Student: The target is a MerR family transcriptional regulator from Halalkalibacterium halodurans, possibly a single domain of it: MKINDVSQKTGLPISTLRFYERKNLIPDTLLTRDVNNYRIYNEKVVDYLEDVKTLLSIGFTLNDLSTLNSQERTLTYEEKMKFVENKLKEIEHKRKKLEKSKKILSEILGGKAHFKTKC

The starting binder is a nanobody: QVQLQESGGGLVQAGGSLRLSCAASGGTSSISGMGWFRQAPGKEREFVAASDYVFDSTYYADSVRGRFTISRDNAKNTVYLEMNSLKPEDTAVYYCAAFKGGSFFPVPQEVYNFWGQGTQVTVSS

Backbone model:
């Protein structure tokens, strides 16, 4: 597959695909170069990039993904489960903050909340 | 449609060894990895091992690490599970499974798109 085909199938801009390559997020099993040095993607790259999009959408960072799996090292099952536990704690803290914010907004709608803002 | 066929199950004495095979056919170029699950009577199906083809990585449940080895033969679209130092607790139906994505976390059974029919492994004491 060429980079345009991958962009169409994933909905990712070509600039994003190039950025992911620069960040070493595309393993060598999924990307080669032809004789003219054009990118050739393995067909598995589509499902792989959908995984990347999903993990980013639920709170993983690009650095998290590189830590979980890289060409030099993949975390063990136990290490990955510990990583997920830590991510879950992180998400739970964010959820509690959002629930607090939601409660304040609900009180503002009911005319009951006071808060101070400098902006 | 991807189809998976397990073989190599059977009866073995505790401390013995078995080798399971799983052959994949039909549309196999889309498979990003393969793994093994097992289900003992009255228990939930549990993860055993996986081979991820995207990162060329292997994964093992704690209960089998050091005793079981997953390997593959890409030319035959086949994954193997070498089971050594078998215990009565390893008695289960062993299922082969394959995924199209999930290379970061090939452990939850929900990641696996295709499943075999299973092969019985019985370890006698």
């Amino acid at each position: 597959m060429k980079i345009n085909d991958v962009s169409q199938k994933t909905g990712l801009p070509i600039s994003t695909l190039r950025f992911y390559e620069r960040k070493n997020l595309i393993p060598d099993t999924l990307l080669t170069r032809d004789v003219n040095n054009y990118r050739i993607y393995n067909e598995k790259v589509v499902d792989y990039l959908e995984d990347v999009k999903t993990l980013l959408s639920i709170g993983f960072t690009l650095n998290d993904l590189s830590t979980l799996n890289s060409q030099e090292r993949t975390l063990t099952y136990e290490e990955k489960m510990k990583f997920v536990e830590n991510k879950l704690k992180e998400i739970e803290h964010k959820r509690k903050k959002l629930e607090k914010s939601k409660k304040i907004l609900s009180e503002i709608l009911g005319g009951k909340a006071h808060f101070k803002t400098k902006c | 449609q991807v189809q998976l066929q397990e073989s190599g199950g059977g009866l073995v004495q505790a401390g013995g060894s078995l080798r399971l095979s799983c052959a994949a056919s039909g549309g196999t170029s889309s498979i990003s990895g393969m793994g093994w699950f097992r289900q003992a009577p009255g228990k939930e199906r549990e993860f055993v091992a996986a081979s991820d083809y995207v990162f060329d990585s292997t994964y093992y449940a704690d209960s089998v690490r050091g005793r079981f080895t997953i390997s593959r033969d890409n030319a035959k679209n086949t994954v193997y599970l070498e089971m050594n130092s078998l215990k009565p607790e390893d008695t289960a139906v062993y299922y082969c499974a394959a995924f199209k994505g999930g290379s970061f976390f090939p452990v939850p059974q929900e990641v696996y798109n295709f499943w075999g029919q299973g092969t019985q492994v019985t370890v006698s004491s």

Where do they meet?

Tutor: On a patch of helices and loops. Numbering runs sequentially along each chain, without an antibody scheme. The binder's CDR3 sets F104 and F105 among hydrophobic target residues, including V52, L55, F60, L68 and M81. CDR2 spans the target's P27, Y48, N69 and T74, while CDR1 reaches E43 and K44. All the complexes are models, so structures and binding outcomes alike are computed rather than measured.

Student: One variant combines I31→E and V54→Y. In CDR1, I31 grazes the target's K44; in CDR2, V54 rests against the target's P27, L30 and Y48.

Tutor: It is predicted to bind much more weakly. E31 finds no lasting partner. Y54 hydrogen-bonds to the target's D51 but leaves P27 and L30. Compact valine may suit that nonpolar spot better, though either edit could be responsible.

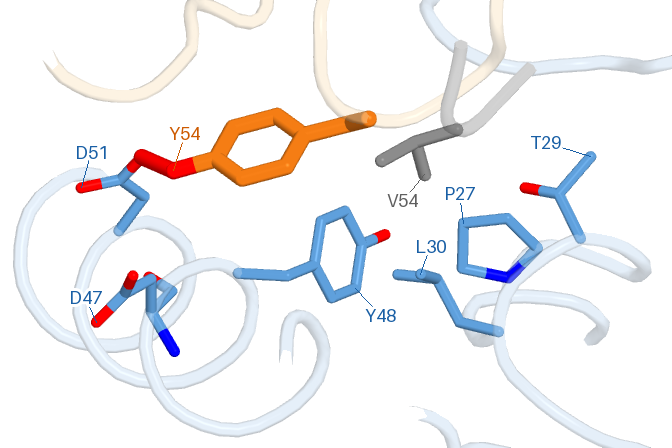
V54→Y near the target's P27, L30, Y48 and D51, with the old side chain gray, the new one orange and target residues blue. Throughout, dashed lines are the polar contacts of just the one model drawn; the text follows the consensus of the predictions, so the two can differ.

Student: What about F55→M? This CDR2 ring lies against the target's P27, Y48, N69 and S70.

Tutor: The modelled interaction gets weaker. Methionine keeps P27 and N69 and reaches Q71, but loses Y48 and S70. A flexible chain probably covers this surface less well than a flat ring.

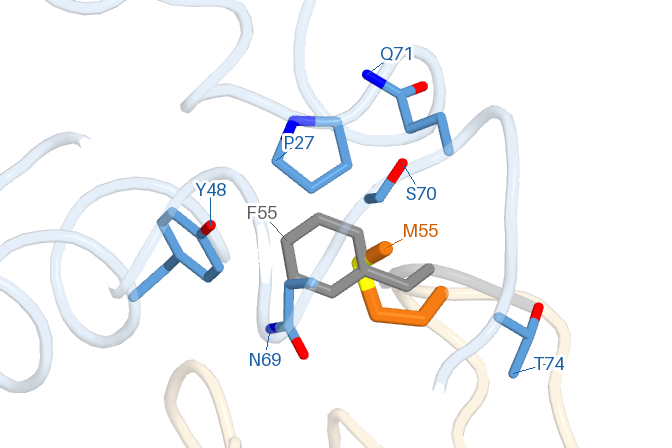
F55→M among the target's P27, Y48, N69, S70 and Q71.

Student: And Y59→H? In CDR2, Y59 hydrogen-bonds to the target's N69 and K80 and packs against T74, Y77 and K80.

Tutor: Predicted binding weakens. Histidine only brushes K80, and the binder's S57 lets go of the target's T74. The shorter side chain apparently cannot span the same gap.

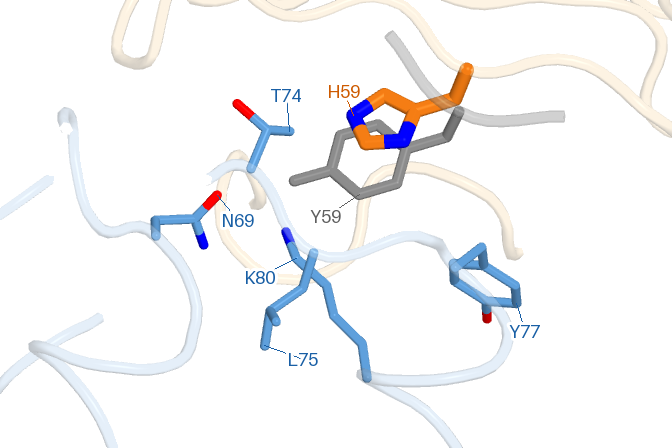
Y59→H beside the target's N69, T74, Y77 and K80.

Student: Suppose F55→G comes with G101→W, removing the ring on the target's P27 and Y48 and enlarging a CDR3 glycine that skims the target's D47 and D51.

Tutor: The pair is computed to be highly unfavorable, with no reliable placement of the binder. Lost packing at 55 or crowding at 101 could explain it.

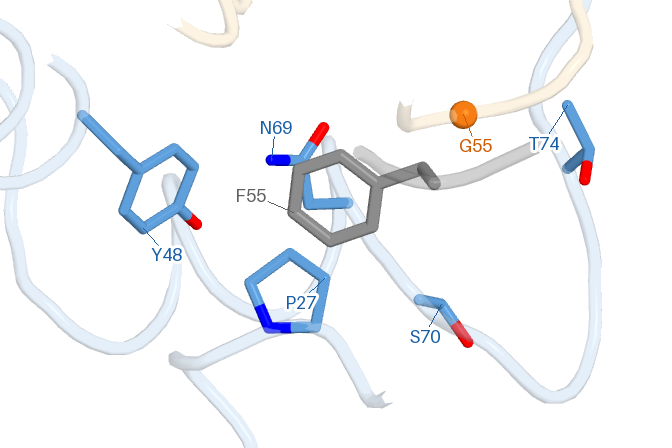
F55→G near the target's P27, Y48, N69 and S70.

Student: What does S57→L do? This CDR2 serine touches and hydrogen-bonds to the target's T74.

Tutor: The variant is predicted to bind more weakly. Leucine still touches T74 without that bond, while the binder's Y59 loses T74 and F105 loses the target's K80. Extra bulk may unsettle the neighbors.

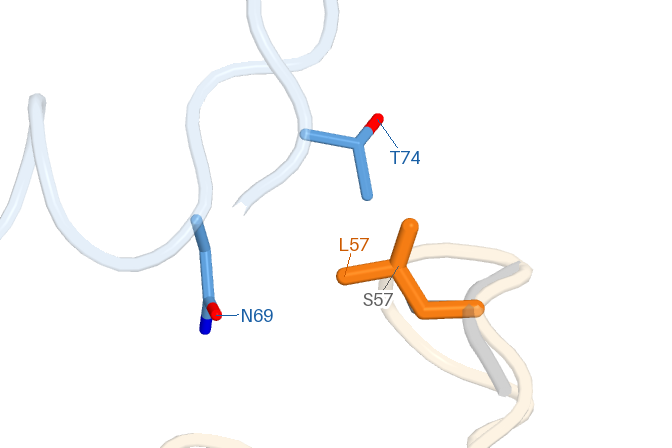
S57→L beside the target's N69 and T74.

Student: Take G101→R with V107→T, both in CDR3. G101 lies lightly against the target's D47 and D51, and V107 against its Y77.

Tutor: The modelled interaction gets far weaker, and the binder's position becomes uncertain. Arginine looks like a natural partner for those aspartates, but may have no room. The threonine's share is unknown.

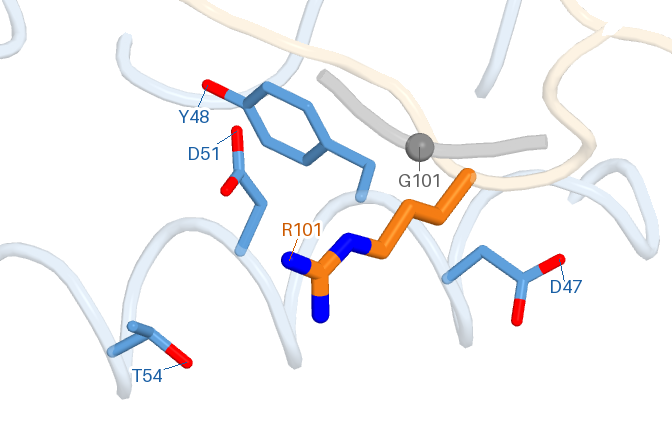
G101→R near the target's D47, Y48 and D51.

Student: How about F55→L with Y59→W? F55 covers the target's P27, Y48, N69 and S70, and Y59 hydrogen-bonds to N69 and K80.

Tutor: Together they are computed to be unfavorable. L55 retains only P27 and N69. W59 packs against the target's Y77, K80 and M81 but forms neither hydrogen bond. Both losses plausibly matter.

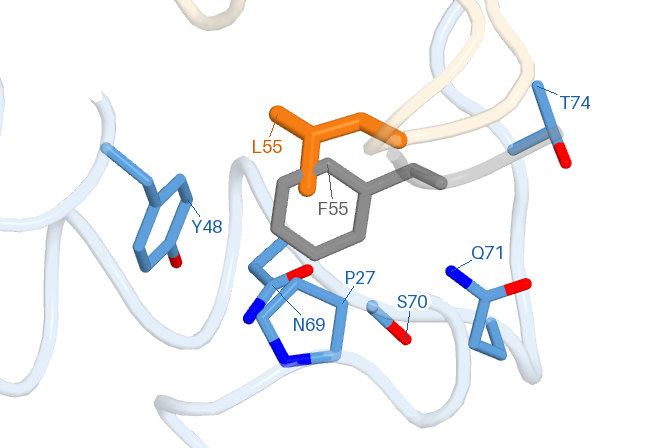
F55→L among the target's P27, Y48, N69 and S70.

Student: And S30→I with F105→Y? S30, in CDR1, grazes the target's E43 and D47. F105 nestles among the target's L55, F60, L68, K80, M81 and V84.

Tutor: Predicted binding is much weaker, with no trustworthy arrangement to inspect. Burying a hydroxyl in that greasy pocket could be costly, but S30→I may contribute too.

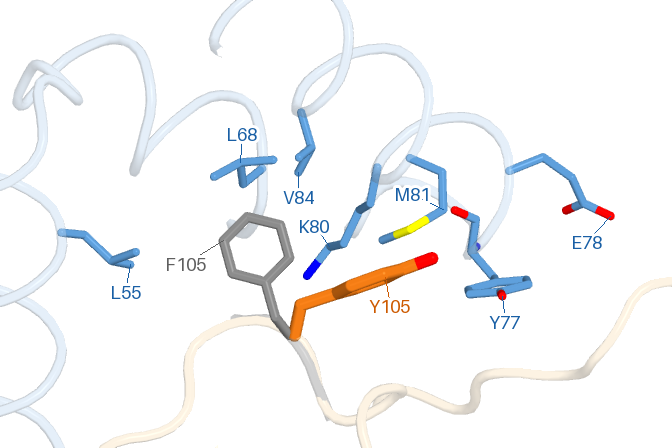
F105→Y, laid onto the earlier design's pose, among the target's L55, L68, K80, M81 and V84.

Student: What about V107→N, where the valine leans on the target's Y77?

Tutor: This variant is predicted to bind more tightly and becomes the current lead. N107 touches both Y77 and M81, and the binder's P106 and framework F47 also settle against Y77. Better enclosure of that ring may outweigh what goes: V54's contact with the target's Y48 and S57's hydrogen bond to its T74.

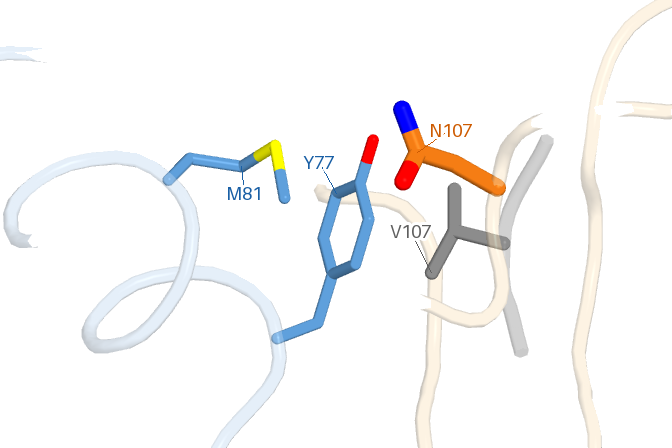
V107→N beside the target's Y77 and M81.

Student: With N107 carried forward, what does Y53→Q do? This CDR2 tyrosine hardly reaches the target's T29.

Tutor: The modelled interaction is essentially unchanged, so the current lead stays. Glutamine just brushes the target's T29 and K44, suggesting a peripheral position.

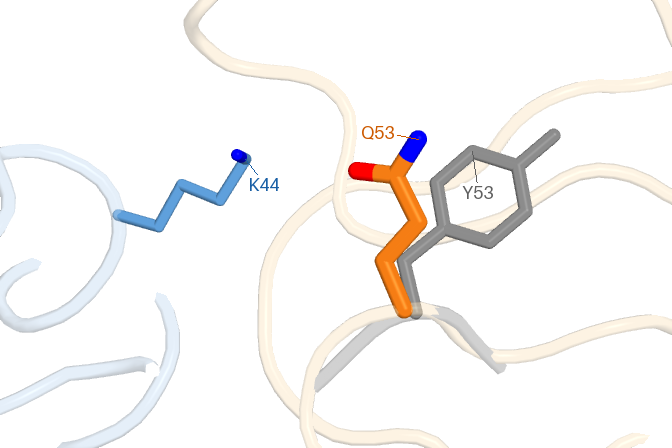
Y53→Q near the target's K44.

Student: And G101→L alone? In the current lead, the glycine skims the target's D47, Y48 and D51.

Tutor: It is computed to be strongly unfavorable. Leucine packs against the target's D51, T54 and L55, but the binder shifts, breaking S29's hydrogen bond to the target's E43 and pulling F47 off its Y77. Making room for the side chain seems to cost more than the new contacts repay.

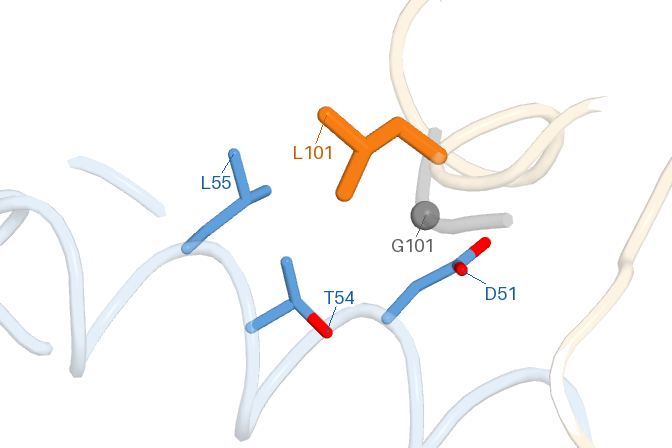
G101→L, with the old binder laid onto the new pose, near the target's D51, T54 and L55.

Student: Consider F55→Q with Y59→T. F55 lies across the target's P27, Y48, N69 and S70; Y59 meets T74, Y77 and K80.

Tutor: The variant is predicted to bind far more weakly. Q55 hydrogen-bonds to N69 but gives up the rest, and T59 keeps only Y77. One new polar bond probably cannot replace the packing of two rings.

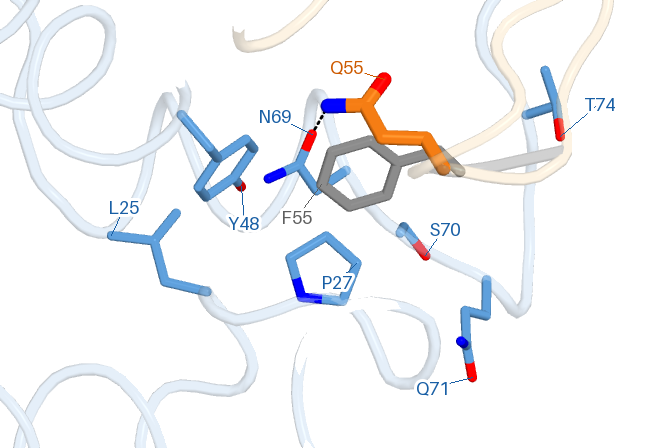
F55→Q among the target's P27, Y48, N69 and S70.

Student: What if D52→R accompanies F55→L? D52, in CDR2, grazes the target's N69, which F55 touches along with P27, Y48 and S70.

Tutor: The modelled interaction gets much weaker. R52 has no stable target partner, L55 again loses Y48 and S70, and the binder's R65 loses its salt bridge to the target's E78. Reduced coverage at 55 and the charge reversal may both contribute.

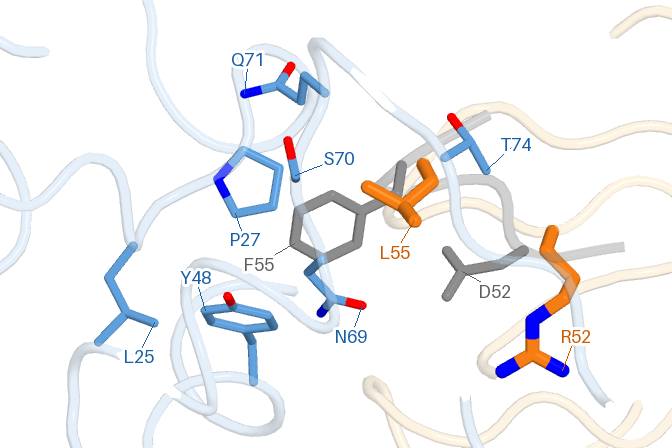
F55→L and D52→R, with the target's P27, Y48, N69 and S70.

Student: How does G101→Q fare, putting a polar group where glycine skims the target's D47, Y48 and D51?

Tutor: It is computed to be very unfavorable, and no dependable pose emerges. Since leucine also fares poorly, limited space or a need for glycine's backbone freedom seems likelier than a polarity mismatch.

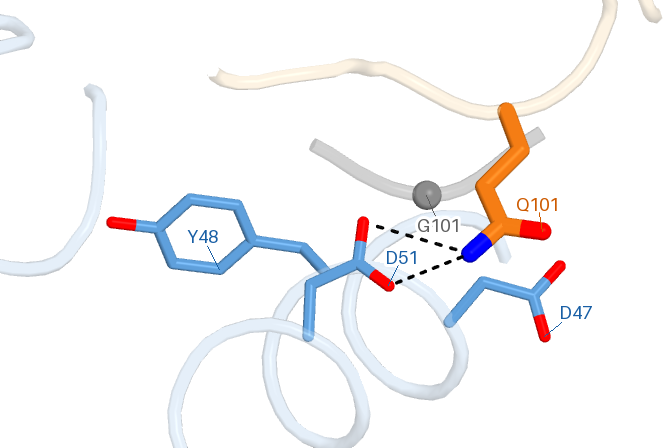
G101→Q near the target's D47, Y48 and D51.

Student: And P106→N with N107→E? Both CDR3 residues touch the target's Y77, and N107 also meets M81.

Tutor: Predicted binding weakens sharply. N106 makes no lasting contact, E107 keeps only Y77, and the binder's F47 and Y59 come away from that ring. Proline may brace the loop, or the target's nearby E78 may repel glutamate; this pair cannot separate the two.

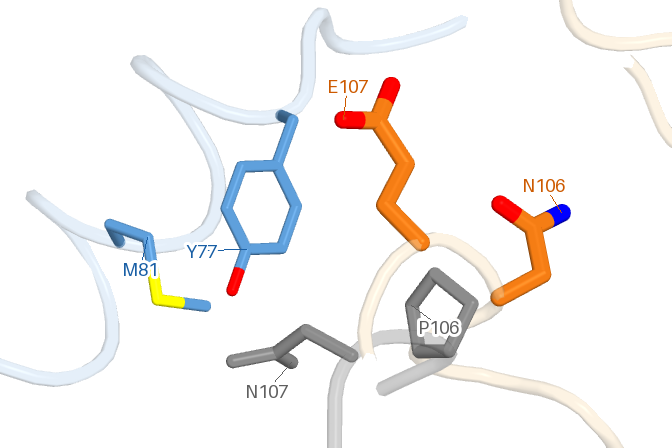
N107→E and P106→N beside the target's Y77 and M81.

Student: What about G101→I, a branched side chain where glycine lightly meets the target's D47, Y48 and D51?

Tutor: The variant is predicted to bind much more weakly, and its placement is uncertain. That fits the inference that this position needs glycine's size or flexibility.

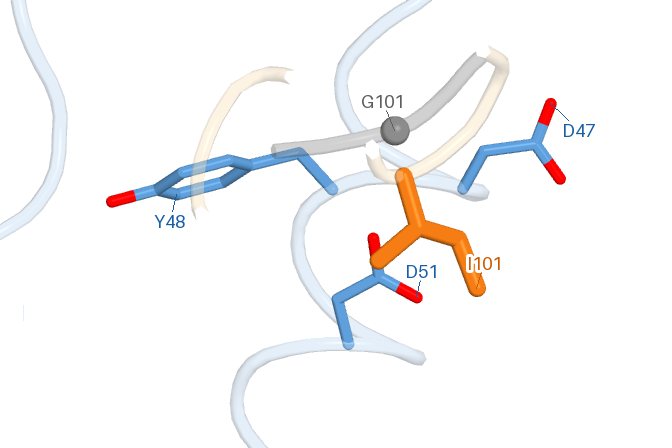
G101→I, laid onto the earlier design's pose, near the target's D47, Y48 and D51.

Student: Take Y53→I with F55→W. Y53 scarcely touches the target's T29, while F55 covers its P27, Y48, N69 and S70.

Tutor: The modelled interaction gets stronger, making this the current lead. W55 keeps those partners and adds the target's L25 and Q71, and the binder's S103 gains a backbone hydrogen bond to N69. I53 only brushes the target's T29 and K44. The broader ring is a plausible explanation, but neither edit appears alone.

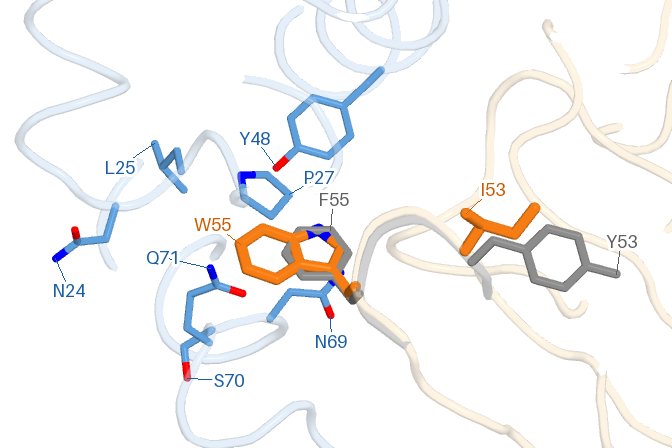
F55→W and Y53→I, with the target's L25, P27, Y48, N69, S70 and Q71.

Student: Keeping I53, W55 and N107, what does S57→K do? The serine now simply rests against the target's T74.

Tutor: It is computed to be highly unfavorable. Yet lysine hydrogen-bonds to T74 and to the backbone of the target's S70, so the contacts do not explain the result. As with leucine, size may be the problem.

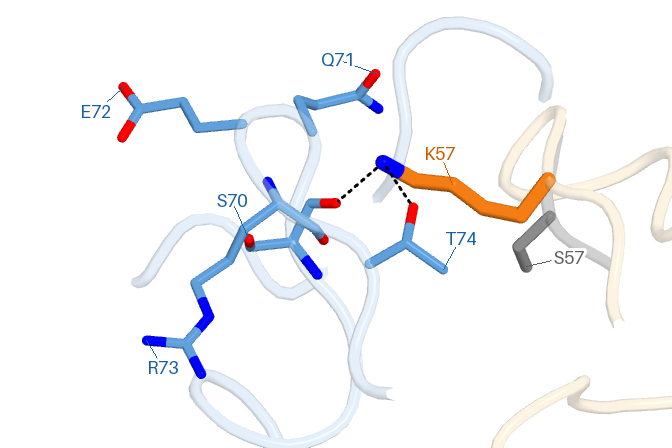
S57→K beside the target's S70, Q71 and T74.

Student: Which design is best overall?

Tutor: The one carrying Y53→I, F55→W and V107→N. It has a confidently modelled interface and is predicted to bind more tightly than the start: QVQLQESGGGLVQAGGSLRLSCAASGGTSSISGMGWFRQAPGKEREFVAASDIVWDSTYYADSVRGRFTISRDNAKNTVYLEMNSLKPEDTAVYYCAAFKGGSFFPNPQEVYNFWGQGTQVTVSS

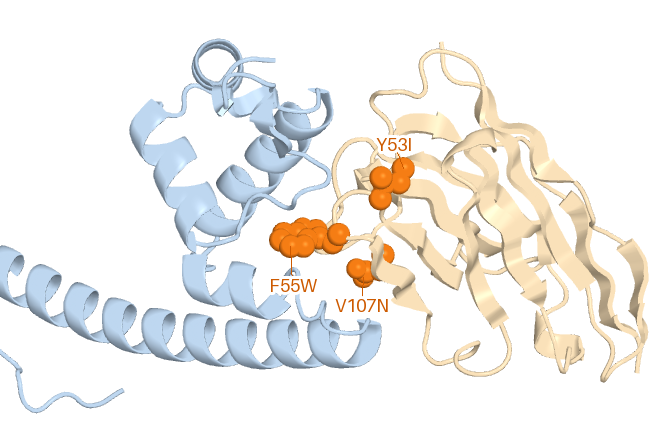
The whole final complex, with the target pale blue, the binder pale orange and side chains that differ from the start as orange spheres.

Student: So what does this target want from a binder?

Tutor: The predictions favor a broad aromatic at binder position 55, across the target's P27, Y48 and N69, and tyrosine at 59, reaching its T74, Y77 and K80. The binder's F104 and F105 fill the hydrophobic pocket around the target's L55 and L68, though neither is varied alone. Asparagine is preferred over valine at binder position 107, beside the target's Y77. The best design also retains V54 against the target's P27 and L30, S29 bonded to its E43, and R65 paired with its E78, while binder position 53 appears tolerant.

The predictions argue against replacing the binder's G101, enlarging S57, or trading the rings at 55 and 59 for smaller side chains. Even a new hydrogen bond can accompany a weaker modelled interaction, so preserving the surrounding fit looks more valuable than adding an isolated contact.